The starting design is an 80-residue minibinder that lays its first two helices against a helix-turn-helix domain-containing protein from the Rhizobium/Agrobacterium group.

Target sequence: MVAGKKRRIETELGEFIVLNLAAVMEREREKHGLGKVEFAKFCQITAPSYLTILDGTANPTIYIITRISNALGIPVQELLFDAPKKERSAKRLQ

Starting design: SKNEERLEYIFENLQEFVKEIRFEAKNNKDEGPFLIIQLEYIEEFLDRLIRKSKSPRLKRKLRELKKEAKELAEEIEKAQ

Folding the sequences together gives this model.
């Protein structure tokens, strides 16, 4: 039985998704020259929500993800999955 | 530990966030209510981080930042 292995893979996918979201958000913030307060306001999210996404520890709601998608004009699938591998590695906490 | 390193990282970002709020409060008077609400969320979040940290040194930093956030919210409210 590989149930423990399956759970680990699912946990890693969740962390990957949140780190991808963080990378895309920081890319966009830097592109637009916004401070973090300005960016949180632009995305209509709170400071804790934003900062826990950056740390990779958030479990953002679908509503938060949708707000970010709409604010940035980036489709949800790109926001969650399609950040360049190089950018994700550079944004990882080491 | 990795947990304490993550908490330290969050603390540093929260510290910078509070500095940005102070700057915005001085330069954008219409944003006071939004900034107060953000500081209240930050205070509640800091309470959770304080409970989670196992480091007396980090707990002290977190409490100091909470006091700063509370005082800043009071300053902004008085200026309204």
């Amino acid at each position: 039985m590989v149930a423990g292995k399956k759970r680990r893979i699912e946990t890693e996918l969740g962390e990957f998704i949140v780190l991808n979201l963080a990378a895309v958000m920081e890319r966009e913030r830097e592109k637009h020259g916004l401070g973090k307060v300005e960016f949180a306001k632009f995305c209509q999210i709170t400071a804790p929500s934003y900062l826990t996404i950056l740390d990779g520890t958030a479990n953002p709601t679908i509503y938060i993800i949708t707000r970010i998608s709409n604010a940035l004009g980036i489709p949800v699938q790109e926001l969650l999955f399609d950040a360049p591998k190089k950018e994700r590695s550079a944004k990882r906490l080491q | 530990s990795k947990n304490e390193e993550r908490l330290e990282y969050i603390f540093e970002n929260l510290q910078e966030f509070v500095k940005e709020i102070r700057f915005e409060a001085k330069n954008n008077k219409d944003e006071g209510p939004f900034l107060i609400i953000q500081l209240e969320y930050i205070e509640e979040f800091l309470d959770r981080l304080i409970r989670k940290s196992k480091s007396p040194r980090l707990k002290r930093k977190l409490r100091e930042l909470k006091k700063e956030a509370k005082e800043l919210a009071e300053e902004i409210e008085k200026a309204q």

On the binder's first helix, Y9 rests on target D55, N13 and L14 on target L51, and F17 on target K36, V37, A47 and L51. Binder E20 hydrogen-bonds to the backbone of target K36 and V37, while binder E24 lies near target E38. On the second helix, E31 and F34 meet target K41, and Q38, Y41, I42 and F45 cover target T46, A47, P48 and T52 between them.

All structures and outcomes here come from computed models of the interface, and none is measured. Each candidate is built on and compared with the working design, the best so far.

What does E20Q do on the binder's first helix? Predicted affinity falls. Glutamate lies against target G35 and V37 and bonds to the neighboring backbone. Glutamine has nearly the same shape without the charge, which suggests that the charge matters, though the candidate cannot be placed reliably on the target.

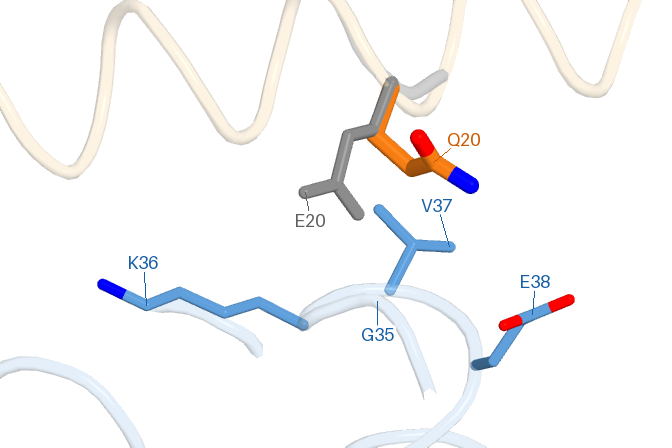
E20Q overlaid on the earlier pose beside target G35, K36, V37 and E38, with the old side chain gray, the new one orange and target residues blue. Each close-up shows one of several predicted models, with close polar atoms joined by dashes; some don't hold up in repeat predictions, and the text doesn't count them.

What about R6A, near the start of that helix? Predicted affinity decreases. Arginine only grazes target T57, and the alanine candidate's position is uncertain, so the contacts leave this loss unexplained.

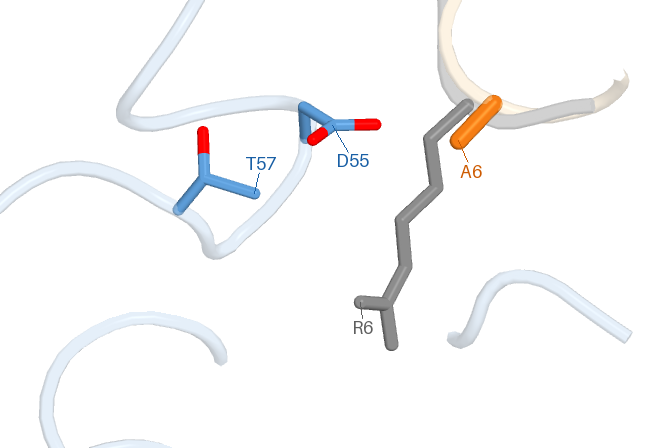
R6A overlaid on the earlier pose, near target D55 and T57.

How does E20P fare? Predicted affinity falls, and no dependable binding pose emerges. Proline cannot make glutamate's hydrogen bonds to the backbone of target K36 and V37, and it may also distort the binder's helix.

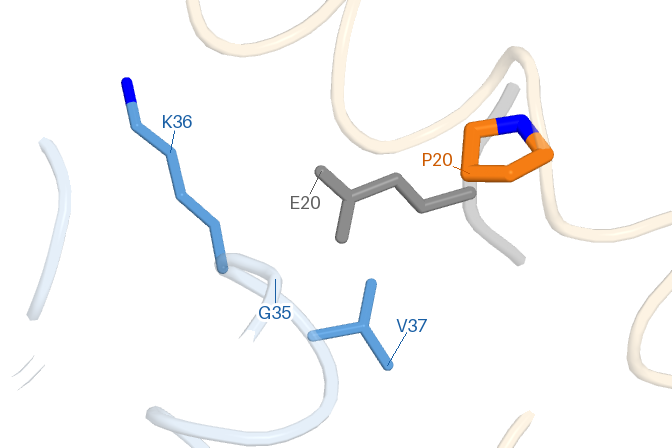
E20P overlaid on the earlier pose, with target G35, K36 and V37.

What comes of Y9W+F45A, one replacement on each helix? The pair decreases predicted affinity. Tyrosine rests on target D55, and phenylalanine on target P48 and T52. Tryptophan adds bulk and alanine removes a ring, but with both changed and the pose unresolved, neither can be singled out.

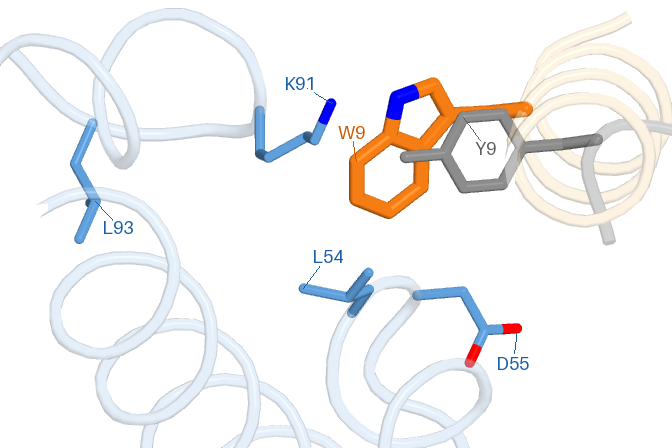
Y9W with target L54, D55, K91 and L93.

What happens with I10L on the first helix? Predicted affinity rises sharply, and the candidate becomes the working design. Isoleucine just brushes target D55, whereas leucine lightly touches target L51 too. Binder E20 also comes near the like charge of target E38. Leucine generally suits helices better and may fit this edge more easily, but such faint contacts hardly explain so large a gain.

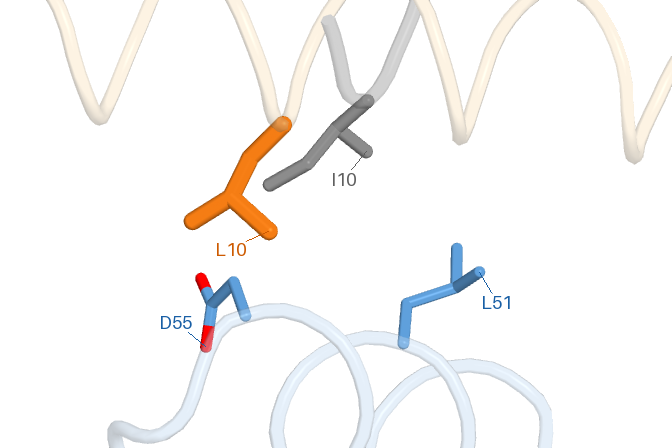
I10L beside target L51 and D55.

What does E24L do farther along that helix? Predicted affinity falls steeply. Leucine removes a negative charge close to target E38, which should ease repulsion, yet the model finds no convincing placement for the candidate. The contacts offer no explanation.

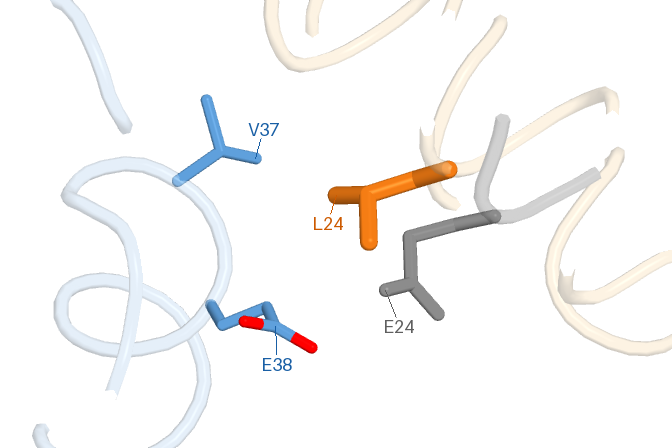
E24L near target V37 and E38.

How does the binder respond to F17M+Y41M? Predicted affinity increases, and both replacements enter the working design. M17 keeps the phenylalanine's contacts with target K36, V37 and A47, and M41 keeps the tyrosine's with target T46 and P48.

Around them, binder R6 gains a salt bridge to target D55, L10 settles against that same residue, and E20 adds a hydrogen bond to the backbone of target E38. On the second helix, E31 loses its packing on target K41, and Q38 loses its packing on target T46 and a bond to the backbone of target I45. Flexible methionines may let the first helix seat better, though the credit cannot be divided between them.

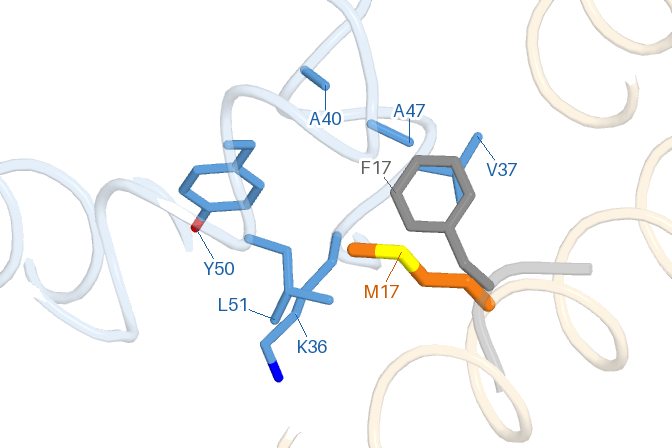
F17M among target K36, V37, A40, A47, Y50 and L51.

What is the effect of F45L on the second helix? Predicted affinity decreases greatly. Leucine still meets target P48 and T52, but contacts shift elsewhere. Binder M17 trades target K36 for L51, Y9 leaves target D55, and E20 loses its bond to the backbone of target E38. New contacts from binder F34 to target T46 and binder Q38 to target P48 do not compensate. The ring's broad face against proline may help set the whole pose.

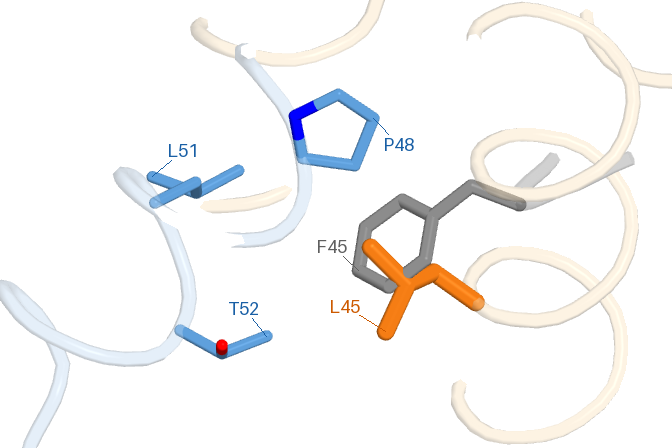
F45L against target P48, L51 and T52.

What does E24L do now, with both methionines present? Predicted affinity rises, and L24 is carried forward. Here glutamate presses against target E38, like charge against like, and leucine keeps the contact without the repulsion. That plausibly explains the gain, but the same replacement brought a large loss earlier, so its value appears to depend on the rest of the binder.

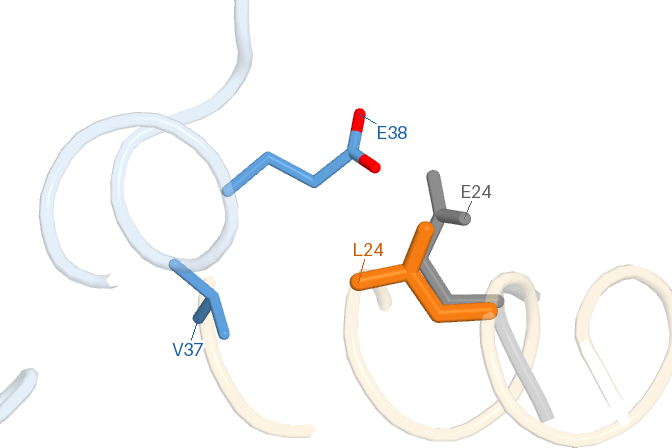
E24L beside target V37 and E38.

How does Q38Y fare on the second helix? Predicted affinity falls a long way. Glutamine hydrogen-bonds to the backbone of target A47. A bulky tyrosine probably cannot reproduce that bond in the space available, though the candidate's pose is too uncertain to tell.

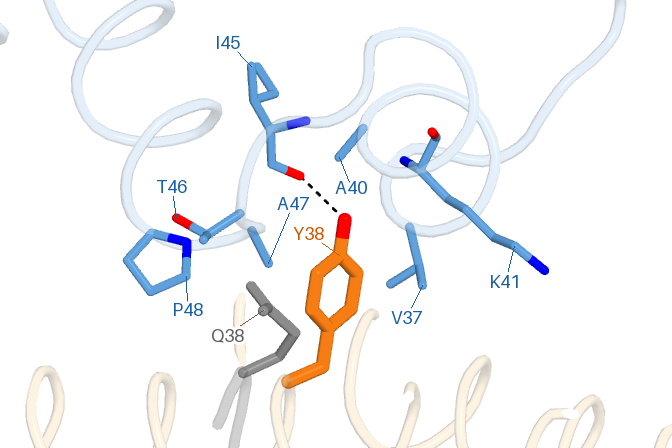
Q38Y with target V37, A40, K41, I45, T46, A47 and P48.

What follows from E31W+F34Q on the same helix? Predicted affinity decreases. Glutamate forms a salt bridge with target K41 while lying near the like charge of target E38. Tryptophan lies against both but gives up the bridge, and Q34 still touches target K41 as phenylalanine did. The missing bridge, the missing phenyl ring or both could be responsible.

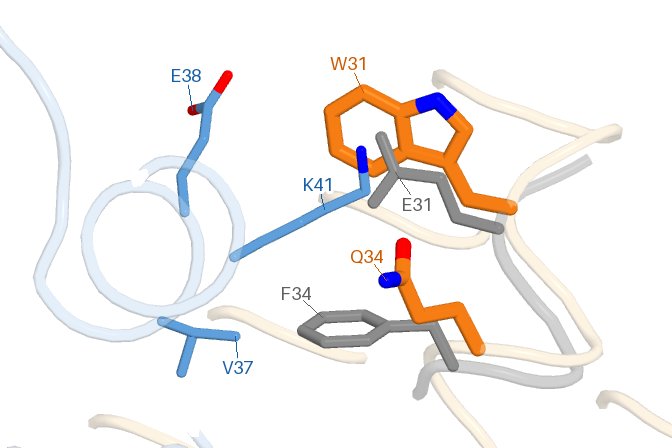
E31W+F34Q beside target V37, E38 and K41.

What does L24I change? Predicted affinity stays about level, and the working design keeps leucine. Isoleucine retains the contact with target E38 and adds target V37, so in this setting either nonpolar side chain seems to serve.

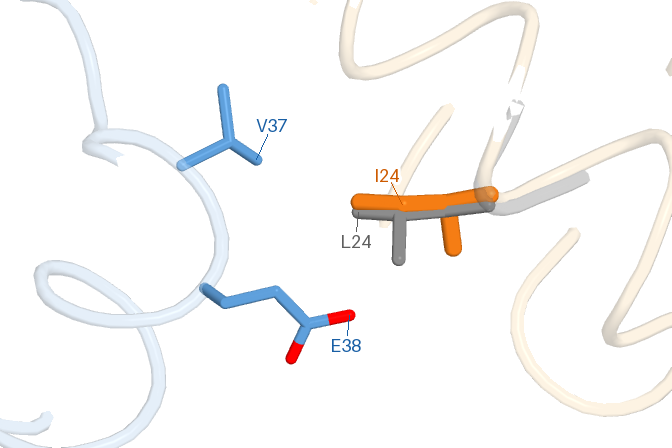
L24I next to target V37 and E38.

What happens with L14W+L24K+F45Y, spread over both helices? Predicted affinity falls sharply. The original side chains rest on target L51, on target E38, and on target P48 and T52, respectively. The replacements add bulk, a positive charge and a hydroxyl, but the candidate has no trustworthy pose, and the loss cannot be assigned to any one of them.

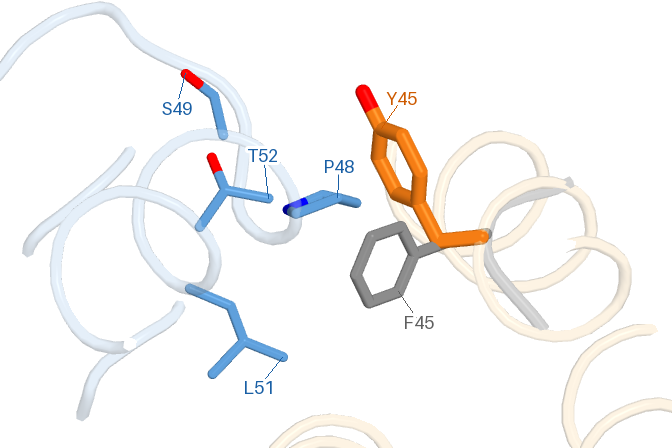
F45Y overlaid on the earlier pose, with target P48, S49, L51 and T52.

What about F34M on the second helix? The decrease in predicted affinity is large. Methionine lies against target K41 just as phenylalanine does, so the contacts alone do not account for it. An aromatic face may suit lysine's long chain and positive tip better.

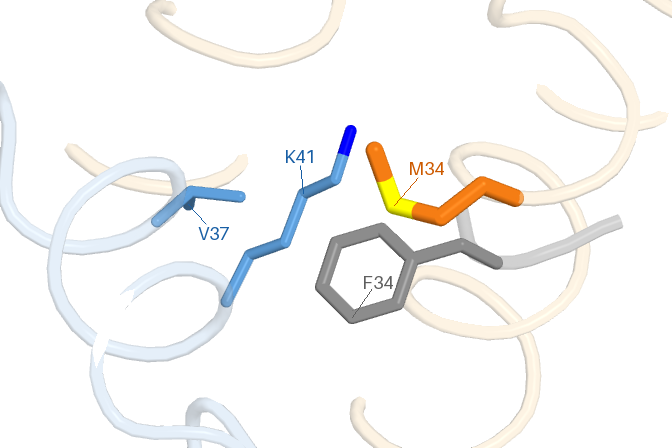
F34M near target V37 and K41.

What does N13E+M41E+R57E do, with a replacement on each of three helices? Predicted affinity increases, and all three join the working design. E13 keeps the asparagine's contact with target L51 and adds a salt bridge to target K36. E41 rests on target T46 and P48 as methionine did. Binder position 57 has no lasting target contact before or after, and binder Y9 slips from target D55. The new bridge is an attractive explanation, but no candidate tests it alone.

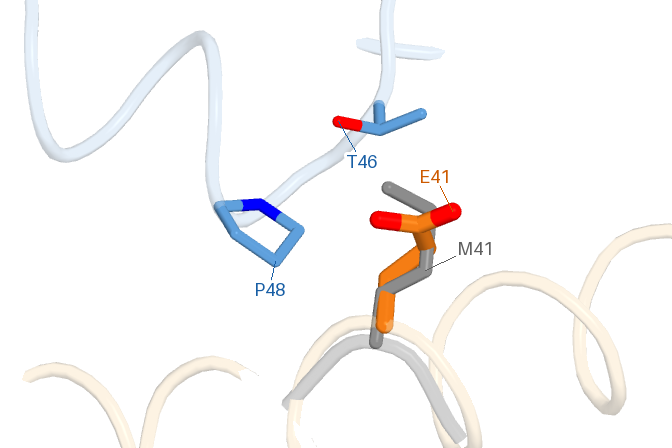
M41E against target T46 and P48.

How does F34Q fare by itself? Predicted affinity falls. Phenylalanine lies on target K41, whereas glutamine here holds no stable contact with the target. Binder L24 also loses touch with target V37, and binder E31 is no longer close to target E38. Taken with F34M, this suggests that the position favors its ring.

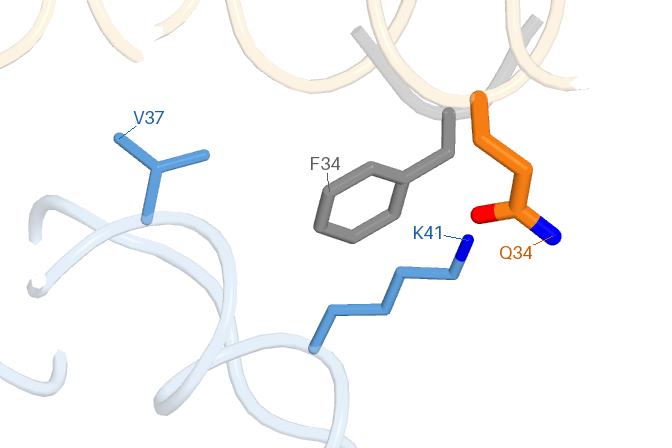
F34Q near target V37 and K41.

What comes of E41D on the second helix? It decreases predicted affinity. Glutamate spans target T46 and P48, while aspartate, one carbon shorter, reaches only P48. Binder Q38 loses contact with target T46 as well. Since the charge is unchanged, and tyrosine and methionine both reach T46, length is the likely issue.

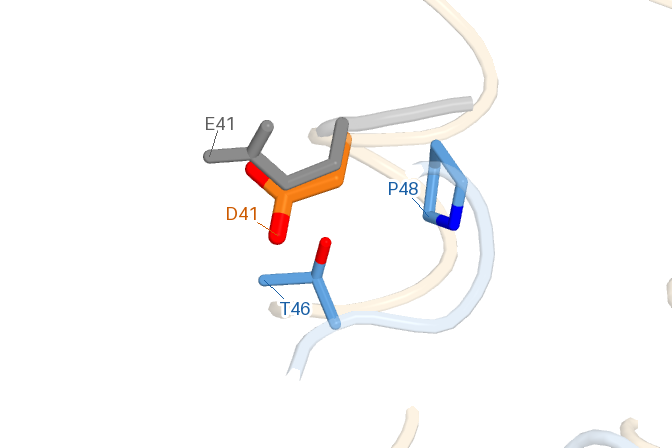
E41D beside target T46 and P48.

What is the result of Y9A+E20K on the first helix? Predicted affinity falls heavily. Alanine gives up tyrosine's faint touch on target D55. Lysine stays on target V37 and forms a salt bridge with target E38, but loses glutamate's contact with target G35 and its bonds to the backbone of target K36, V37 and E38.

Binder M17 moves from target K36 and V37 to L51, and binder I21 leaves target V37. Binder E41 gains a hydrogen bond to target T46 and binder F45 reaches target L51, without making up the difference. Y9A may contribute, but losing the backbone bonds is a cause that also fits E20Q and E20P.

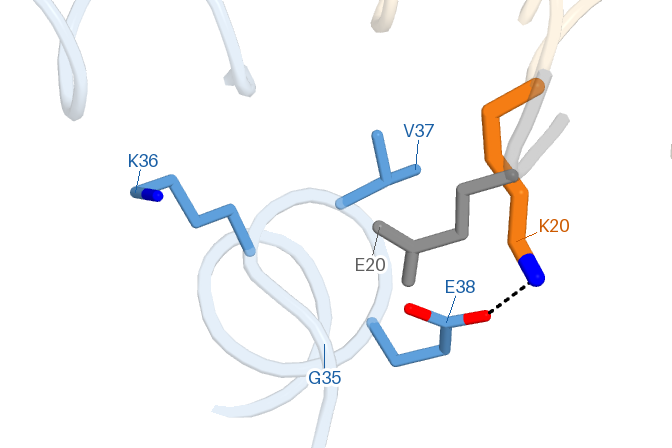
E20K with target G35, K36, V37 and E38.

What does L14K do on that helix? Predicted affinity decreases sharply. Leucine makes a nonpolar contact with target L51, and lysine would probably bury a charge there without a partner. This remains an inference, since the candidate's placement is unreliable.

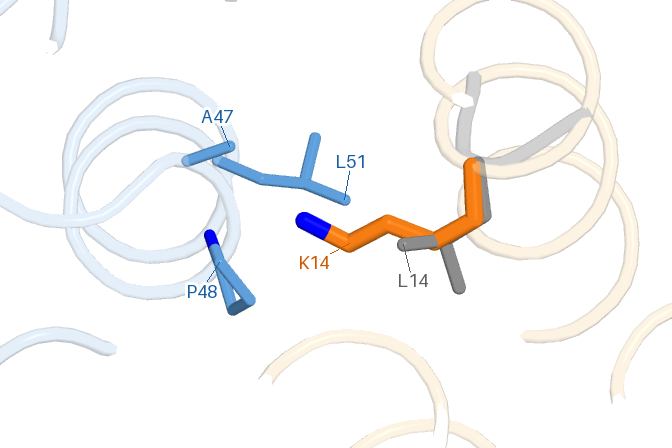
L14K overlaid on the earlier pose, with target A47, P48 and L51.

The best design overall carries I10L+N13E+F17M+E24L+Y41E+R57E. Its predicted affinity is far above the starting design's, and its interface is modelled with confidence.

Final design: SKNEERLEYLFEELQEMVKEIRFLAKNNKDEGPFLIIQLEEIEEFLDRLIRKSKSPELKRKLRELKKEAKELAEEIEKAQ

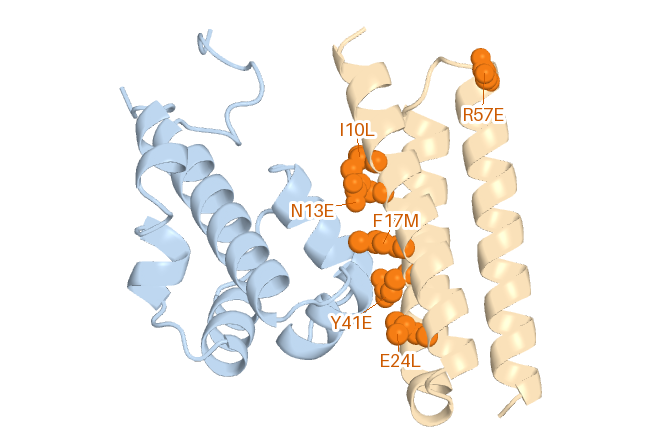
The final complex, with the target pale blue, the binder pale orange and side chains that differ from the start as orange spheres.

Against this target, the predictions favor a glutamate at binder position 20. Target K36, V37 and E38 begin a helix, where exposed backbone NH groups probably welcome a carboxylate despite the nearby charge of E38. They also favor nonpolar side chains along the first helix: leucines at 10 and 14 against target L51, and leucine or isoleucine at 24 by target V37 and E38, a benefit seen only after F17M+Y41M. Binder M17 covers target K36, V37 and A47, and binder R6, E13 and E31 form salt bridges with target D55, K36 and K41, respectively, although the separate worth of M17, E13 and E31 is untested.

On the second helix, the predictions favor phenylalanine at 34 against target K41 and at 45 against target P48 and T52. They favor glutamine at 38 for the backbone of target A47, and a side chain at 41 long enough to reach target T46 as well as P48. They argue against replacing E20 or either phenylalanine, shortening position 6 or 41, or putting lysine at 14 or tyrosine at 38.